The starting design is a 118-residue nanobody that sits against a mostly helical patch on a kinesin light chain from leotiomyceta. All the structures and outcomes described here are computed, and none comes from an experiment.

Target sequence: MANLASTYRDQGQWKDAEELEVQVMETRKRVLGAEHPSTLTSMANLASTLWDQGRWKEAEELEAKEFEICSKVLGPEHPSTLISMNNVAFSWKRQGRDQDALALMEDCLWLQSRILGQDHPGTMSSLSALNKWRMGNL

Starting nanobody: EVQLVESGGGLVQPGGSLTLSCAASGFTSSNPIMAWYRQAPGKKRELVAGVLALFIETYMDSVKGRFTISRDNAKNSVYLQMNSLRAEDTAVYYCAANENAGIEMEYWGQGTLVTVSS

Predicted structure:
Amino acid sequence: MANLASTYRDQGQWKDAEELEVQVMETRKRVLGAEHPSTLTSMANLASTLWDQGRWKEAEELEAKEFEICSKVLGPEHPSTLISMNNVAFSWKRQGRDQDALALMEDCLWLQSRILGQDHPGTMSSLSALNKWRMGNL
Amino acid sequence: EVQLVESGGGLVQPGGSLTLSCAASGFTSSNPIMAWYRQAPGKKRELVAGVLALFIETYMDSVKGRFTISRDNAKNSVYLQMNSLRAEDTAVYYCAANENAGIEMEYWGQGTLVTVSS
Repeated sequence: MANLASTYRDQGQWKDAEELEVQVMETRKRVLGAEHPSTLTSMANLASTLWDQGRWKEAEELEAKEFEICSKVLGPEHPSTLISMNNVAFSWKRQGRDQDALALMEDCLWLQSRILGQDHPGTMSSLSALNKWRMGNL
Repeated sequence: EVQLVESGGGLVQPGGSLTLSCAASGFTSSNPIMAWYRQAPGKKRELVAGVLALFIETYMDSVKGRFTISRDNAKNSVYLQMNSLRAEDTAVYYCAANENAGIEMEYWGQGTLVTVSS
């Protein structure tokens, strides 16, 4: 089911992807628990699908919950937590929570640079976003 | 002008404890990233612990469970509580801070020497 949902997302079939992703997430939550790494991955996948549909507020709510759990269970340096942190920062920026978005992206960049390296594409992407946000989009 | 002043270094026996303090001044942001680094003789400077803008704490693996970083915003100070000290913890310890989005730490203290020896 998860692989089929990923295929639907790659083909732009967001509604079909969402239906499968909700089913996978709810099953994993019931069987494995709300804090299990597989459940957290399902939450992130669903949030990405909601984001691509333009459902920003729903995506943020799910991302914020997933980020909170990742931080607690996996720690701030885990790759899943870094992805979650970046996603939440972009969601906060879109909602006009500029100070919160800046602070979270600063934390994300600092951790990415230490864990992934200064030249890693993810690190450079976060730096670019911060620079843009500070120069004119705040 | 941002200034960072470390204190609390000294000579301590293996298994002992020590608290490092960093008094900060001159910040224009409310929650700069603050961290402790150390440099042992002949080695590169390495991150020991950090407290991030949203108060996320991070530690290098070898100090987890032994060291605790904390911040007191009322005193503009950051602390490193070091317990169960080992000879390998011998180094000059530096306080560092970053106010602006960047990869490199912008401000550094002068360092305080910690020696763990019998």

Numbering runs sequentially along each chain and follows no antibody scheme. The binder surrounds target Trp110 with Ile33 from CDR1, Leu47 from the framework, Leu52 and Thr58 from CDR2, and Met105 from CDR3. The backbone of binder Ala53 and Leu54 hydrogen-bonds to target Asp107, while Thr58 hydrogen-bonds to target Glu77 and Arg114. In CDR3, Ile103 lies against target Leu109, Ser113 and Gln118, and Ala101 reaches target Leu130 and Arg134. Each mutant is built on the running best and compared with it, and every substitution is in the binder.

The first mutant is Ala53Arg, at an alanine whose side chain rests on target Ala103. It is predicted to stabilize the complex greatly and becomes the running best. The arginine keeps the backbone bond, lies against target Glu106 and Asp107, and forms a salt bridge with Glu106, so its charge probably suits this acidic stretch. Elsewhere, binder Tyr59 gains a backbone hydrogen bond to target Glu77, and binder Ala101 trades target Leu130 for Glu106.

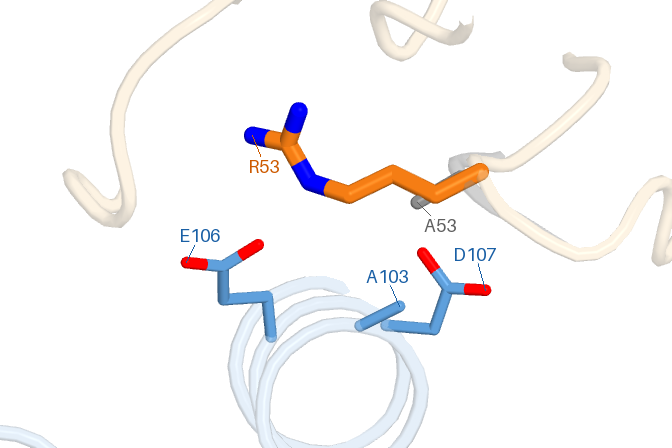
Ala53Arg with target Ala103, Glu106 and Asp107, showing the old side chain in gray, the new one in orange and target residues in blue. In every panel, a dashed line is a polar contact in that particular model; the description keeps to bonds found in a majority of the models.

Leu52Gly removes a side chain that contacts target Asp107, Trp110 and Leu111. The prediction is a strongly destabilized complex, so leucine stays. No reliable binding arrangement emerges. Glycine would plausibly leave a hydrophobic gap and loosen the loop.

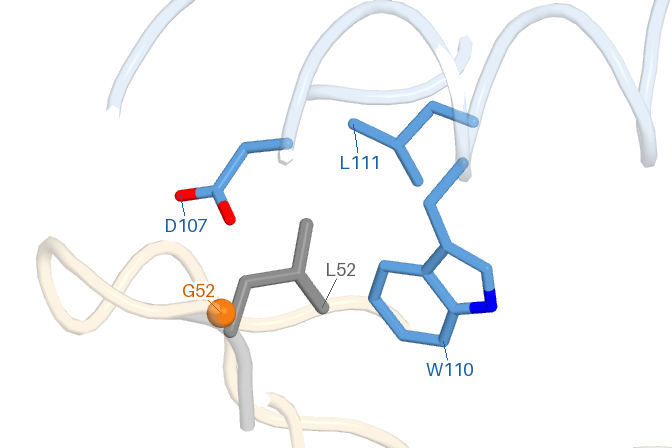
Leu52Gly with target Asp107, Trp110 and Leu111.

Tyr59His changes the residue whose backbone now bonds to target Glu77. It is predicted to destabilize the complex and is dropped. Histidine only grazes Glu77, without the hydrogen bond. Since that bond comes from the main chain, the tyrosine ring may help by holding the strand in position.

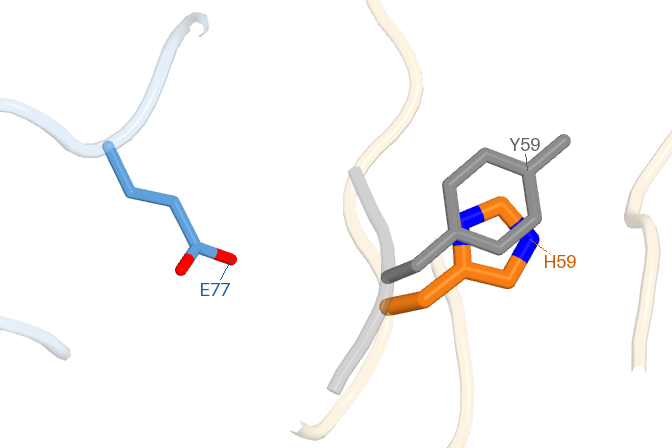
Tyr59His beside target Glu77.

Arg53Ser replaces the arginine that pairs with target Glu106 and leans on Asp107. This is predicted to destabilize the complex severely, and arginine is kept. The mutant cannot be placed on the target with confidence, but a short, neutral serine could not supply the salt bridge, which is a likely cause.

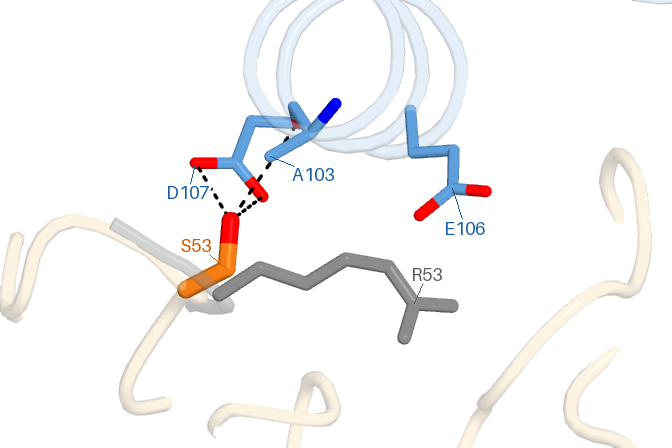
Arg53Ser with target Ala103, Glu106 and Asp107.

Glu104Thr alters a CDR3 residue that has no consistent contact with the target. The substitution is predicted to destabilize the complex and is not carried forward. Threonine makes no lasting contact either, so the contacts do not explain the result.

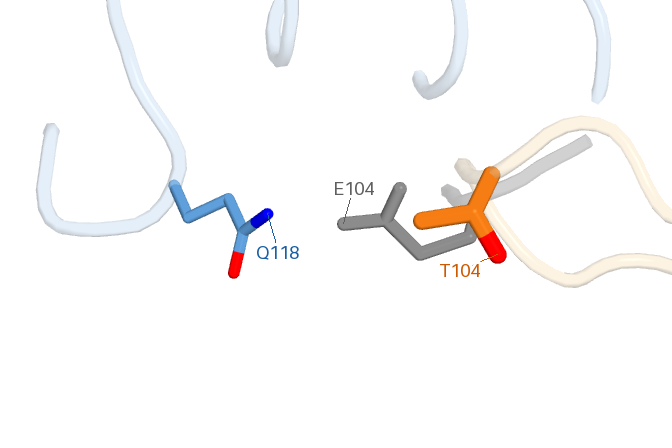
Glu104Thr shown with target Gln118.

Leu54Tyr puts an aromatic ring where leucine meets target Ala103 and Leu104. A large destabilization is predicted, leaving the running best unchanged. Tyrosine reaches target Trp92 and keeps Leu104 and the backbone bond to Asp107, but loses Ala103. Binder Arg53 also stops packing against Asp107, and Tyr59 loses its bond to target Glu77. The bulky ring may be shifting the whole loop.

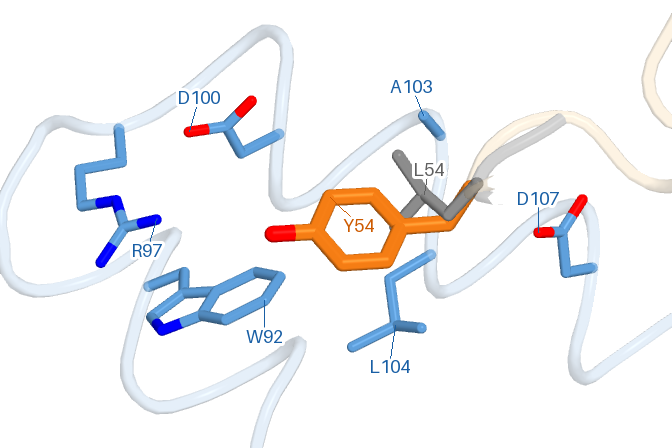
Leu54Tyr among target Trp92, Arg97, Asp100, Ala103, Leu104 and Asp107.

Arg53Asn swaps the salt-bridge partner of target Glu106 for a neutral amide. It is predicted to destabilize the complex markedly, so arginine remains. There is no dependable structure to inspect. Taken with alanine and serine, this suggests that the position needs reach, positive charge or both, and that polarity alone is not enough.

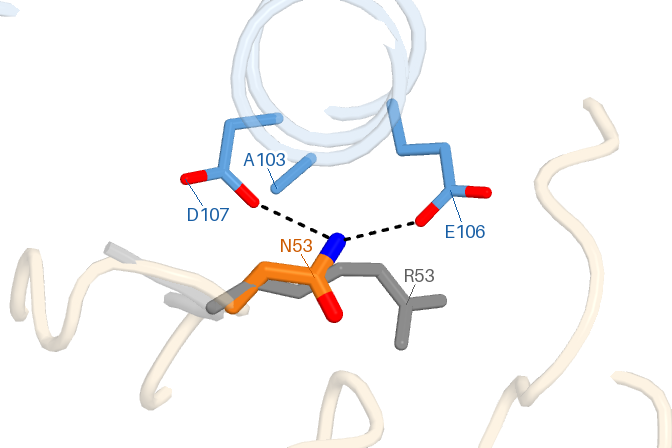
Arg53Asn with target Ala103, Glu106 and Asp107.

Ile103Leu moves a methyl branch in a residue that touches target Ser113 and Gln118 in the running best. The complex is predicted to be destabilized, and isoleucine is retained. Leucine keeps both contacts and adds target Leu109, so lost contacts cannot be the reason. Isoleucine's branching near the backbone might better support the shape of CDR3.

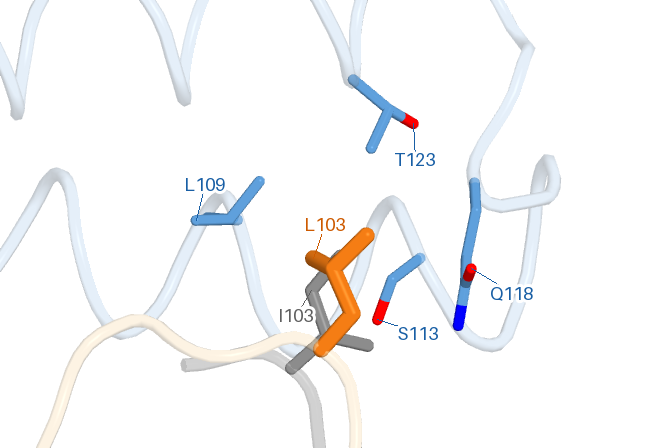
Ile103Leu with target Leu109, Ser113, Gln118 and Thr123.

Leu52Ile makes the reverse exchange at the leucine nestled against target Asp107, Trp110 and Leu111. It is predicted to destabilize the complex sharply and is set aside. The mutant's placement is uncertain. Because the two isomers share their size and hydrophobic character, shape is the likely issue.

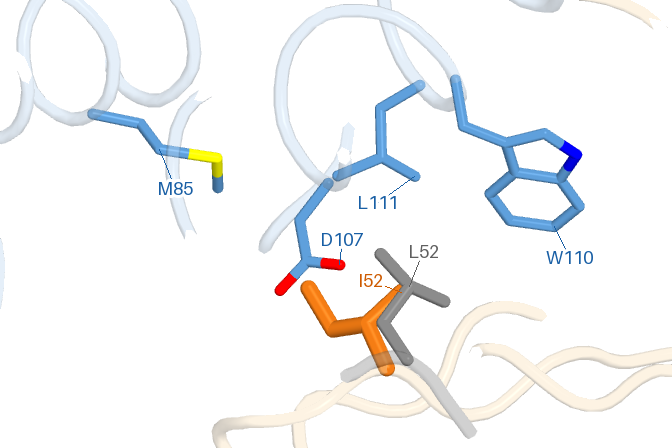
Leu52Ile with target Met85, Asp107, Trp110 and Leu111.

Ile33Tyr enlarges the CDR1 side chain that presses on target Trp110. Strong destabilization is predicted, and isoleucine stays. No trustworthy arrangement is found. Several binder residues already crowd around this tryptophan, and there may be no room for another ring.

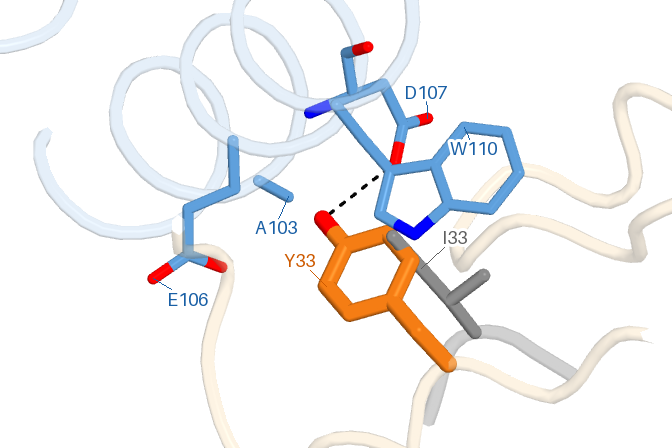
Ile33Tyr with target Ala103, Glu106, Asp107 and Trp110.

Leu54Ile reshapes the side chain lying on target Ala103 and Leu104. This mutant is predicted to destabilize the complex greatly and is discarded. Its contacts cannot be assigned reliably. A branch next to the main chain could fit poorly here or disturb the backbone bond to target Asp107.

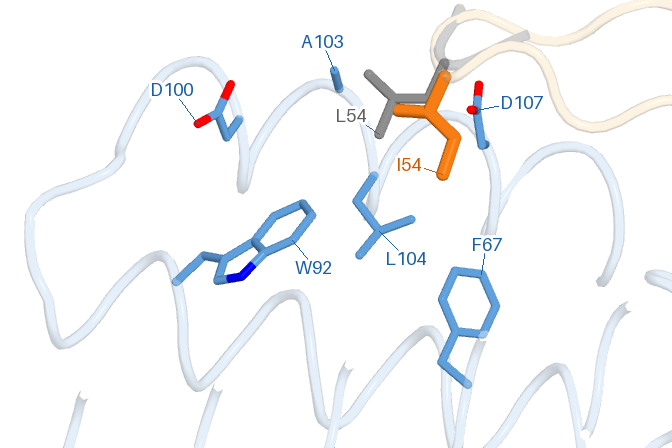
Leu54Ile among target Phe67, Trp92, Asp100, Ala103, Leu104 and Asp107.

Leu54Met places an unbranched side chain at the same contact with target Ala103 and Leu104. It is predicted to stabilize the complex and joins Ala53Arg in the running best. Methionine keeps both contacts and the backbone bond to target Asp107 while also reaching Trp92. Binder Ile103 gains a backbone hydrogen bond to target Trp110. Tyrosine reaches Trp92 too, so methionine's advantage is probably the flexibility to get there without disturbing its neighbors.

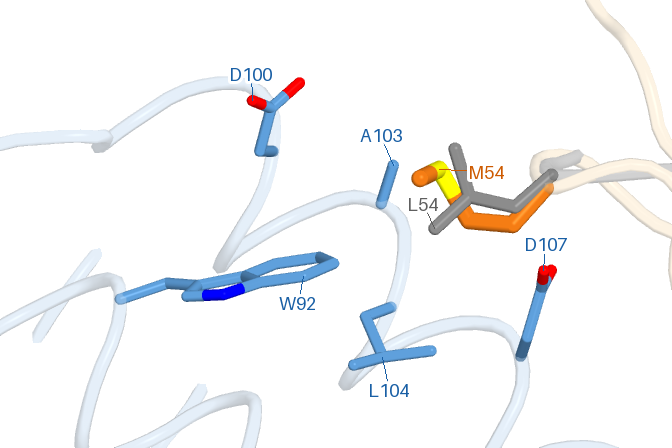
Leu54Met among target Trp92, Asp100, Ala103, Leu104 and Asp107.

Asn98Leu replaces a polar CDR3 residue that only brushes target Trp110. The substitution is predicted to stabilize the complex and is carried forward. Leucine's contact with Trp110 is just as marginal, and binder Ala101 loses target Glu106, so the contacts offer no explanation. A nonpolar side chain may simply sit better near the hydrophobic cluster.

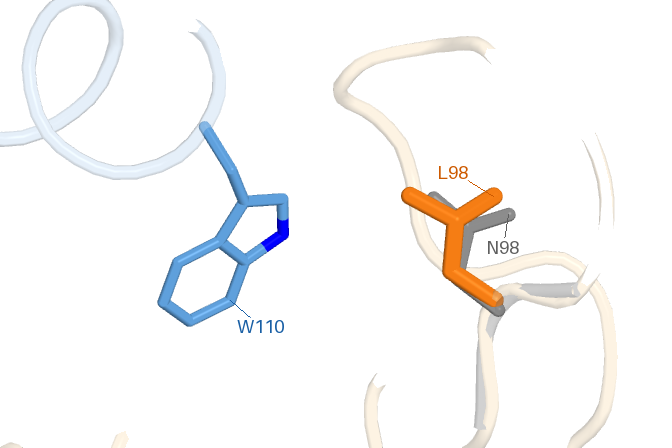
Asn98Leu beside target Trp110.

Leu52Phe introduces a ring where leucine fits against target Asp107, Trp110 and Leu111. It is predicted to destabilize the complex heavily and is not kept. No clear binding mode results. Phenylalanine is hydrophobic, but probably too large and rigid for this space.

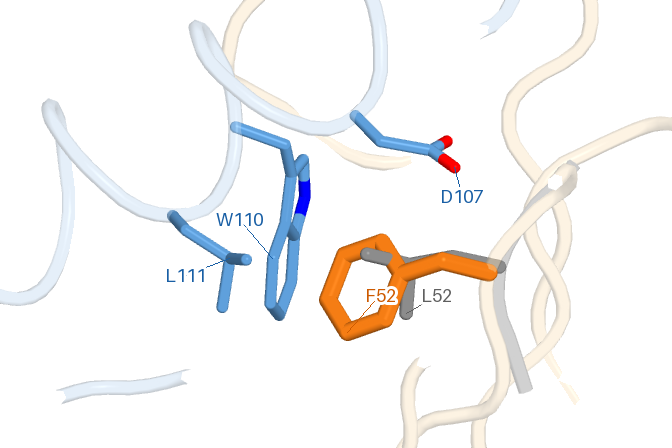
Leu52Phe with target Asp107, Trp110 and Leu111.

Leu52Gln presents a polar side chain to those same target residues. Here too the complex is predicted to be greatly destabilized, and leucine remains. The mutant has no convincing position on the target. Burying an amide against target Trp110 and Leu111 would likely cost hydration without replacing leucine's packing.

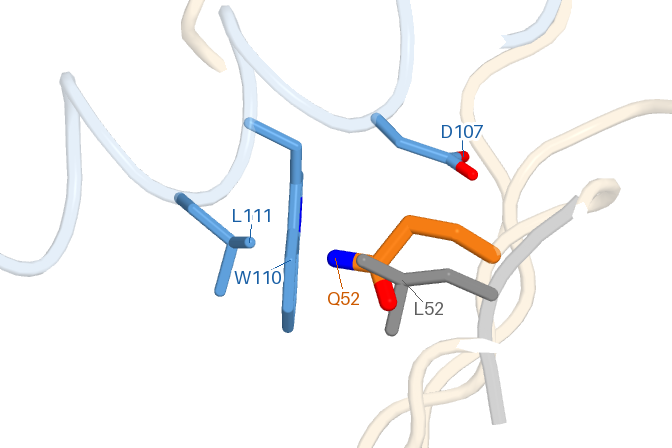
Leu52Gln with target Asp107, Trp110 and Leu111.

The best design overall is Ala53Arg/Leu54Met/Asn98Leu, which is predicted to form a far more stable complex than the starting nanobody.

Its sequence: EVQLVESGGGLVQPGGSLTLSCAASGFTSSNPIMAWYRQAPGKKRELVAGVLRMFIETYMDSVKGRFTISRDNAKNSVYLQMNSLRAEDTAVYYCAALENAGIEMEYWGQGTLVTVSS

Its interface is modelled with confidence. Binder Arg53 pairs with target Glu106, Met54 reaches target Trp92, and the cluster around target Trp110 is intact. Binder Ile56 rests on target Pro76 and Met85, and framework Lys64 forms a salt bridge with target Glu77.

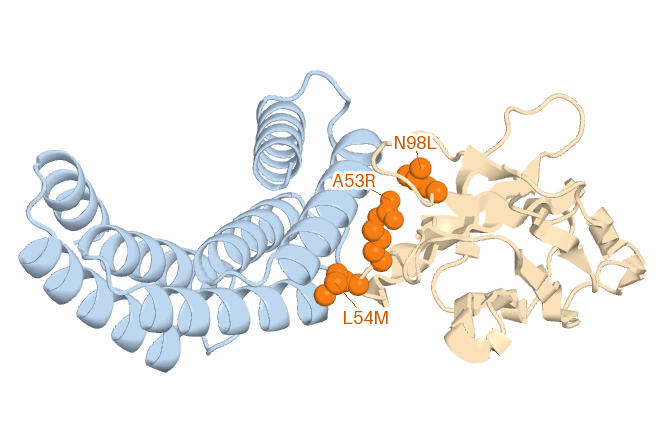
The whole final complex, with the target in pale blue, the binder in pale orange and the Ala53Arg/Leu54Met/Asn98Leu side chains as orange spheres.

For this target, the predictions favor a binder that wraps target Trp110 in closely fitting aliphatic side chains and offers the backbone of CDR2 to target Asp107. Binder positions 52 to 54 carry much of the interface. Position 52 prefers leucine over every smaller, larger, polar or differently branched alternative tried. Position 53 favors a long, positive arginine that can reach target Glu106, and position 54 a flexible methionine that spans target Trp92, Ala103 and Leu104.

Around that core, the predictions favor keeping binder Ile33, Tyr59, Ile103 and Glu104 and placing leucine at 98, although the contacts do not account for the preferences in CDR3. They argue against aromatic rings at binder positions 33, 52 and 54, and against short neutral residues at 53. They also warn against treating leucine and isoleucine as interchangeable, since that swap is predicted to destabilize the complex at 52, 54 and 103 alike.